The binder covered a mixed surface of helix, strand and loop on 6,7-dimethyl-8-ribityllumazine synthase from Cupriavidus pinatubonensis. This surface took in the enzyme's N-terminal stretch, several loops bearing acidic side chains, and a helix near the C-terminus. The binder was a 94-residue miniprotein that met it with two helices. All structures and binding effects described here were computed, and none was measured.

Target sequence: MDHGFYPSNLDGEGLRIGIVQARFNEPVCAELLEACVAELEKLGVEGEDTLVVTVPGALEVPLALQKMAESGQFDALVALGAVVRGETYHFELVSNESGAGITRVGLDFNMPVANGILTVDTDEQAHARTREKGRDCARAAVEMANLVVALDSLRDQEDEEDEDDDE

Starting binder sequence: HSEEEREKLMKELIPMIKGFGKHYKKVKKPLRREIDKAVRKVAEETEDDLSEEERQRKMDKVRKAGIRKMNKILKVLDKKQQKKTRAKLEEERQ

Folding the sequences together gives this model.
């Protein structure tokens, strides 16, 4: 029994991506950003279509993402940061609340958001994961941006409730 | 409708949807460039006349207006594609 399969689309040309980077643990976050931006470029996202803003820490990320989503400027967003158990006050609170906030923004605004906030036990673990995580977030952002457009084209939504000239 | 006919239809729909995605981005990109240009023009024209806060508000107003216009165009494009998909499905059903 065969089923339809829509292949992943990693073509970043024409996409505009917003990145919110937490500043806590700057060396890790710089590595994350470098990997993410390099992959976006490799996928065809132009530099003038990548906007990076920074916030103090992971708890400030969801509000910045929300503002970017509300702006209507972006096709997808990326959150970058690190939460390290030995260095992050109230580790579980920060990890859970930032993750929940990021998910909520994506669903509330129909905006793909790749969560690249590392949650690890040590700085060494964080550094070991920066390249892969940054790359995977870029790929997820591009893939999801393209998927949303494809899925929207399948909807059977009528426009007459918004702009119809009935009668 | 036979299973063979439905599999053939899916084979035709996937490339059509993929092609639409490419077209959608080709329409969207120049619209964004026009918005960027309009915002830069406001920034340049008000550089010496307004406070930084007032300049940002004026730039934001221009950007939001441009985005609304762009989204209206893109919504029409999306609705045209949805109609094409429906028409293809109806054709194959008959």
């Amino acid at each position: 029994m065969d089923h339809g399969f829509y292949p992943s689309n990693l073509d970043g040309e024409g996409l505009r991506i917003g990145i919110v980077q937490a500043r806590f643990n700057e060396p890790v976050c710089a590595e994350l950003l470098e990997a993410c931006v390099a992959e976006l470029e490799k996928l065809g996202v132009e530099g003038e279509d990548t906007l990076v803003v920074t916030v103090p820490g992971a708890l400030e990320v969801p509000l910045a993402l929300q503002k970017m989503a509300e702006s209507g400027q972006f096709d997808a967003l990326v959150a970058l940061g690190a939460v390290v158990r030995g260095e992050t006050y109230h580790f579980e609170l920060v990890s859970n609340e930032s993750g929940a906030g990021i998910t909520r923004v994506g669903l509330d605004f129909n905006m793909p958001v790749a969560n690249g906030i590392l949650t690890v036990d040590t700085d060494e673990q964080a550094h070991a994961r920066t390249r892969e995580k940054g790359r995977d977030c870029a790929r997820a952002a591009v893939e999801m941006a393209n998927l949303v457009v494809a899925l929207d084209s399948l909807r059977d939504q009528e426009d007459e409730e918004d702009e119809d000239d009935d009668e | 409708h036979s299973e063979e006919e439905r599999e053939k239809l899916m084979k035709e729909l996937i490339p059509m949807i993929k092609g639409f995605g490419k077209h959608y981005k080709k329409v969207k990109k120049p619209l964004r460039r026009e918005i960027d240009k309009a915002v830069r023009k406001v920034a340049e024209e008000t550089e010496d006349d307004l406070s930084e806060e007032e300049r940002q508000r004026k730039m934001d107003k221009v950007r939001k207006a441009g985005i609304r216009k762009m989204n209206k165009i893109l919504k029409v494009l999306d609705k045209k594609q949805q109609k094409k998909t429906r028409a293809k499905l109806e054709e194959e059903r008959q």

Each round made one or two replacements in the reference, meaning the best design so far, and was compared with it.

## Round 1: position 7

The first replacement was E to K at binder position 7, in the first helix, where the glutamate lay near the like-charged target D2. Predicted binding was judged equivalent, and the starting design remained the reference. The lysine rested against D2, but removing the apparent repulsion brought no clear benefit.

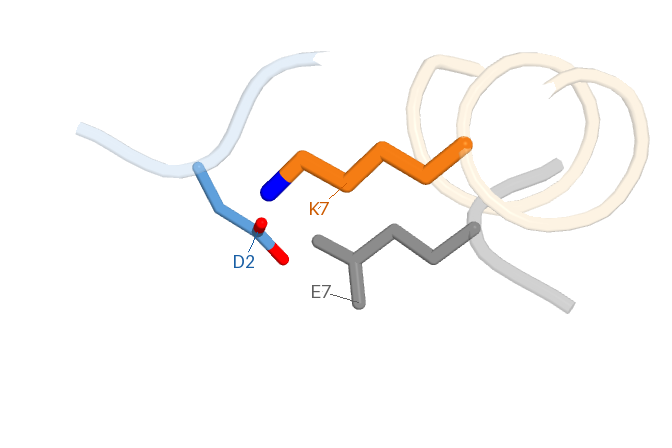
E to K at position 7 beside target D2, with the old side chain gray, the new one orange and the target's residues blue. Only one of the repeated predictions is pictured each time, with dashes for its possible hydrogen bonds; the text counts only contacts that most of the models share.

## Round 2: position 18

K to Q at position 18 altered a first-helix residue that only grazed target Y6 and P7. Predicted binding rose slightly, and the variant became the reference. The glutamine lay against Y6, suggesting that a neutral amide settled beside the aromatic ring more readily than lysine had.

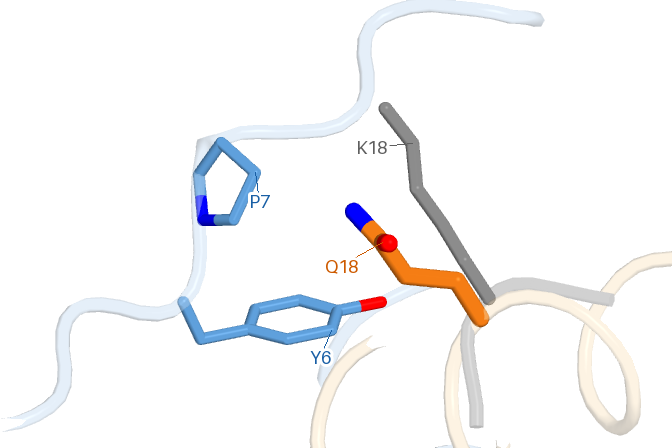
K to Q at position 18, with target Y6 and P7.

## Round 3: position 32

R to M at position 32 replaced a first-helix arginine that formed a salt bridge with target D75, hydrogen-bonded to the backbone of target Q73 and leaned on target R16 despite their shared charge. The replacement was a large loss for predicted binding and was dropped. No reliable bound arrangement emerged. Methionine could supply neither polar bond, and probably offered too little in their place.

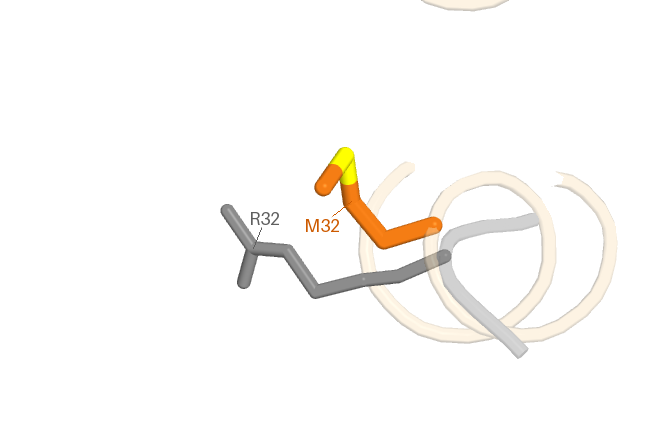
R to M at position 32, with the old binder laid onto the new pose.

## Round 4: positions 32 and 60

R to M at position 32 was paired with D to N at position 60. The arginine touched target R16, Q73 and D75, while the second-helix aspartate had no lasting target contact. The modelled binder held on far more loosely than the reference, which was retained. Its placement was again uncertain, and the previous round suggested that the methionine was enough to explain the loss.

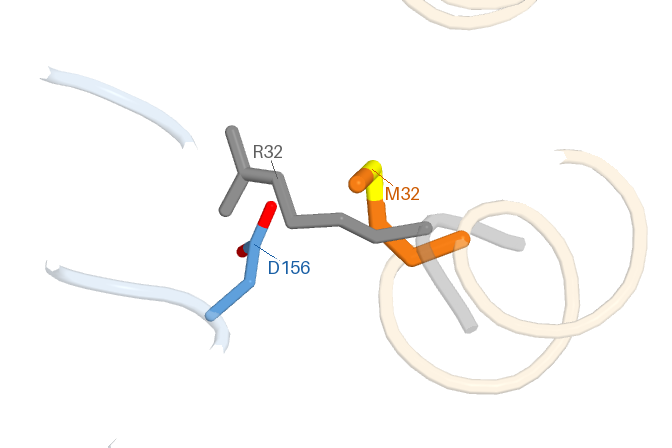
R to M at position 32, with the old binder laid onto the new pose and target D156 drawn.

## Round 5: positions 78 and 89

The second helix received D to M at position 78 and L to R at position 89. The aspartate had brushed target D152 and S153, and the leucine had no regular partner. With both replacements present, the predicted hold tightened, and both were carried forward.

Binder M78 lay against target V149, D152 and S153, and binder R89 formed a salt bridge with target D156. Binder T85 also gained a hydrogen bond to the S153 backbone, while binder Q81 lost touch with that serine. Exchanging an acid near D152 for a nonpolar chain and adding a charge pair could each have helped, but this round did not separate them.

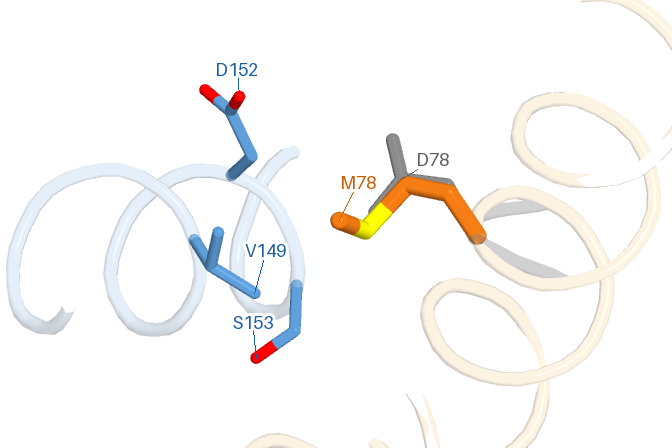
D to M at position 78, with target V149, D152 and S153.

## Round 6: positions 28 and 29

K to Y at position 28 and K to L at position 29 changed neighbouring first-helix lysines. The former paired with target D75, while the latter paired with target E46 and touched target G14. Together the replacements greatly weakened computed binding and were discarded. The complex could not be modelled with confidence. Losing positive charge opposite acidic loops was a plausible cause, although neither position was tested alone.

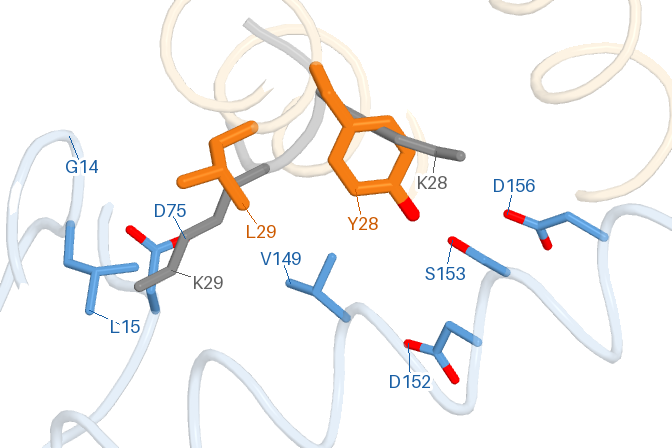
K to Y at position 28 and K to L at position 29, with the old binder laid onto the new pose and target residues including G14, L15, D75 and V149.

## Round 7: position 89

R to W at position 89 exchanged the arginine paired with target D156 for an aromatic residue. Predicted binding was judged equivalent, so the arginine stayed. Tryptophan found no steady partner, and binder M10 and Q18 lost contacts, while binder K72 and K75 gained others on the target's acidic tail. The salt bridge thus appeared dispensable, hinting that M78 had mattered more in round 5.

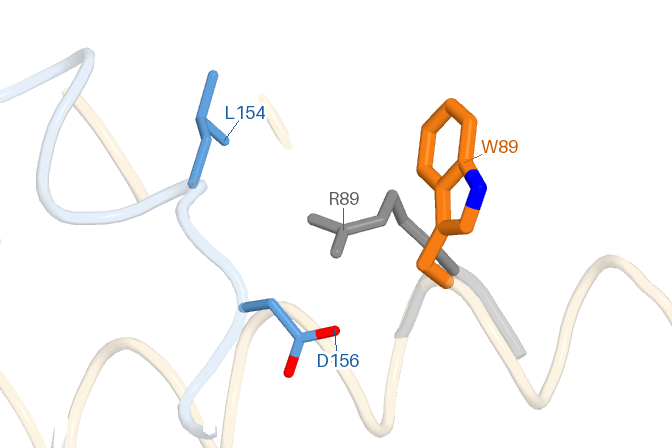
R to W at position 89, with target L154 and D156.

## Round 8: positions 75 and 86

K to D at position 75 came with R to K at position 86, both in the second helix. The original lysine formed a salt bridge with target D162, and the arginine just reached target D156. Predicted binding stayed level, and neither replacement was kept. Binder D75 had no stable contact, but binder K86 paired with target D159 and binder K79 with target E160. The acidic tail seemed to offer interchangeable partners.

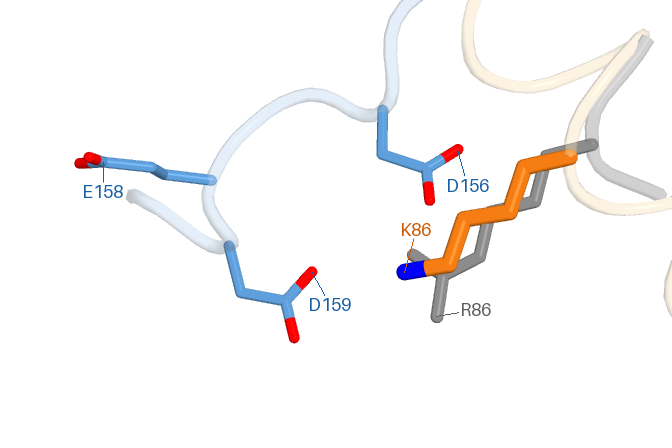
R to K at position 86, with target D156, E158 and D159.

## Round 9: position 21

G to V at position 21 added a side chain at a first-helix site with no persistent target contact. It was a slight gain for predicted binding and entered the reference. The valine nestled against N146, V149 and A150 on the target helix. Its compact, branched side chain probably filled space that glycine had left open over a largely nonpolar patch.

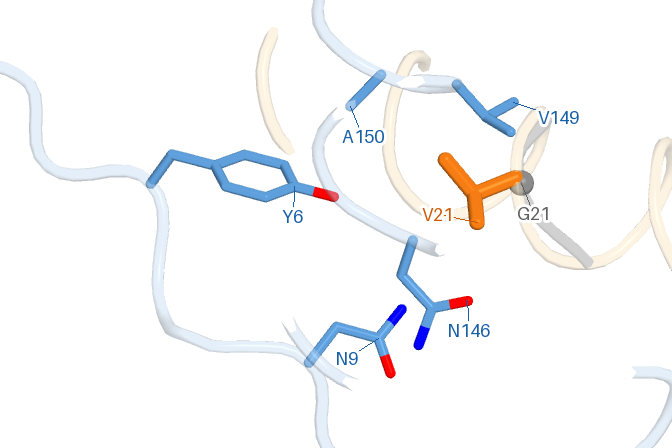
G to V at position 21, with target Y6, N9, N146, V149 and A150.

## Round 10: position 60

D to E at position 60 lengthened an acidic side chain that did not engage the target. The binder was predicted to hold on about as tightly as the reference, which stood. Although a few contacts appeared elsewhere, the glutamate itself made none that lasted, consistent with a site outside the interface.

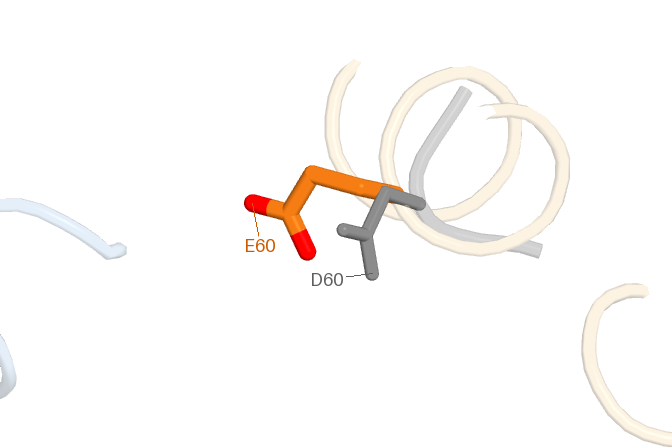
D to E at binder position 60.

## Round 11: positions 33 and 82

R to K at position 33 accompanied Q to N at position 82. The first-helix arginine formed salt bridges with target E46, E48 and D49, close to target R16. The second-helix glutamate hydrogen-bonded to the backbone of target D152 and touched S153. The expected hold was about the same, and the pair was set aside. Lysine kept all three salt bridges, and asparagine bonded to the backbones of D152 and S153, so similar chemistry apparently sufficed.

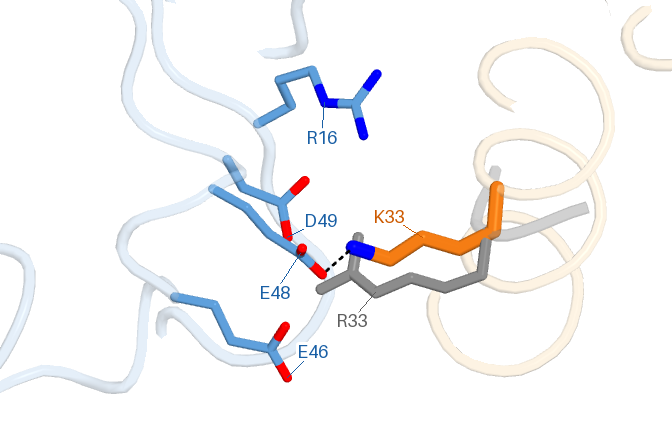
R to K at position 33, with target R16, E46, E48 and D49.

## Round 12: position 62

V to T at position 62 introduced a hydroxyl at a second-helix site without a regular target partner. It left predicted binding essentially unchanged and was not adopted. Threonine likewise stayed off the target, and new contacts from binder R68 and K72 to the acidic tail brought no evident advantage.

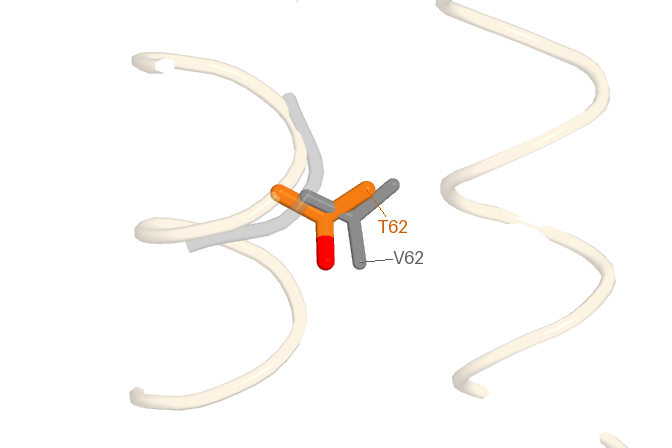
V to T at binder position 62.

## Round 13: positions 7 and 15

E to K at position 7 was combined with P to E at position 15. In the reference, neither first-helix residue touched the target consistently. Predicted binding was judged slightly better, and both replacements were kept.

The lysine formed a salt bridge with target D2, whereas the new glutamate had no steady partner. Removing proline may have stabilized the helix. Because the lysine alone had made no clear difference in an earlier background, the gain could not be assigned to either replacement.

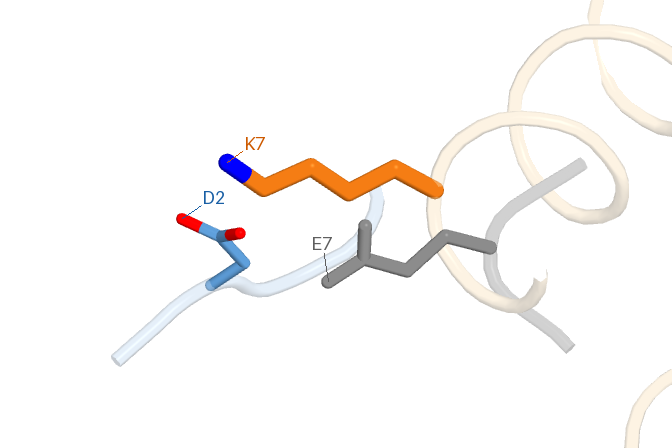
E to K at position 7, with target D2.

## Round 14: positions 25 and 32

K to W at position 25 came with R to W at position 32. The first-helix lysine paired with target D11, touched L15, and hydrogen-bonded to N146 and the backbones of D11 and E13. The arginine still engaged target R16, Q73 and D75. Predicted binding stayed level, and the reference was unchanged.

Binder W25 lay against target L15, D75 and V149 and kept the hydrogen bond to N146, while binder W32 rested on target R16 and Q73. Broad aromatic surfaces may have made up for the lost polar bonds, as methionine at position 32 had not. Charge there was therefore not essential, at least alongside W25.

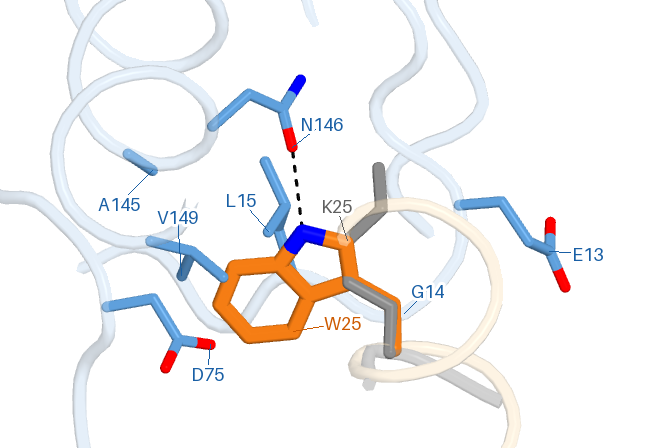
K to W at position 25, with target residues including L15, D75, N146 and V149.

## The resulting design

The best design was the variant from round 13, which differed from the start by K7, E15, Q18, V21, M78 and R89. Its predicted binding was far better than that of the starting binder, and its interface was modelled with confidence.

Final binder sequence: HSEEERKKLMKELIEMIQGFVKHYKKVKKPLRREIDKAVRKVAEETEDDLSEEERQRKMDKVRKAGIRKMNKILKVLMKKQQKKTRAKREEERQ

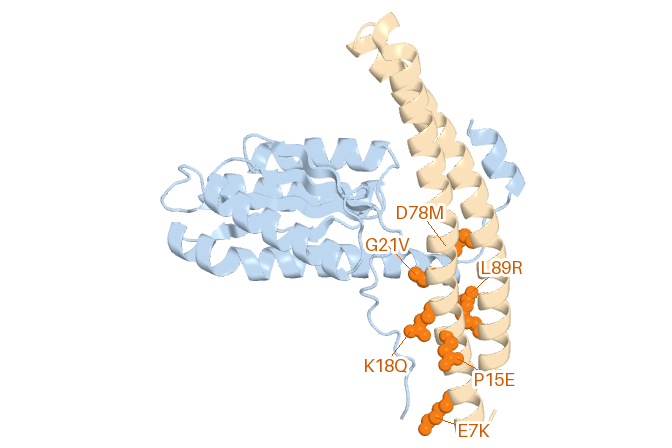
The whole final complex, with the target pale blue, the binder pale orange and the side chains that differ from the start as orange spheres.

The predictions favored nonpolar side chains against the target helix from N146 to L154, supplied by binder I17, F20, V21, Y24 and M78. Near the target's N-terminus, they slightly preferred glutamine at binder position 18, and lysine at position 7 when P15 was also replaced. Opposite the acidic loops, they favored keeping a basic face of binder K25, K28, K29, R32 and R33, although lysine served at position 33 and paired tryptophans served at 25 and 32.

Individual salt bridges to the target's acidic tail seemed to matter little, as did conservative changes away from the interface. The replacements to avoid, on these predictions, were methionine at position 32 and the joint exchange of the lysines at 28 and 29 for tyrosine and leucine.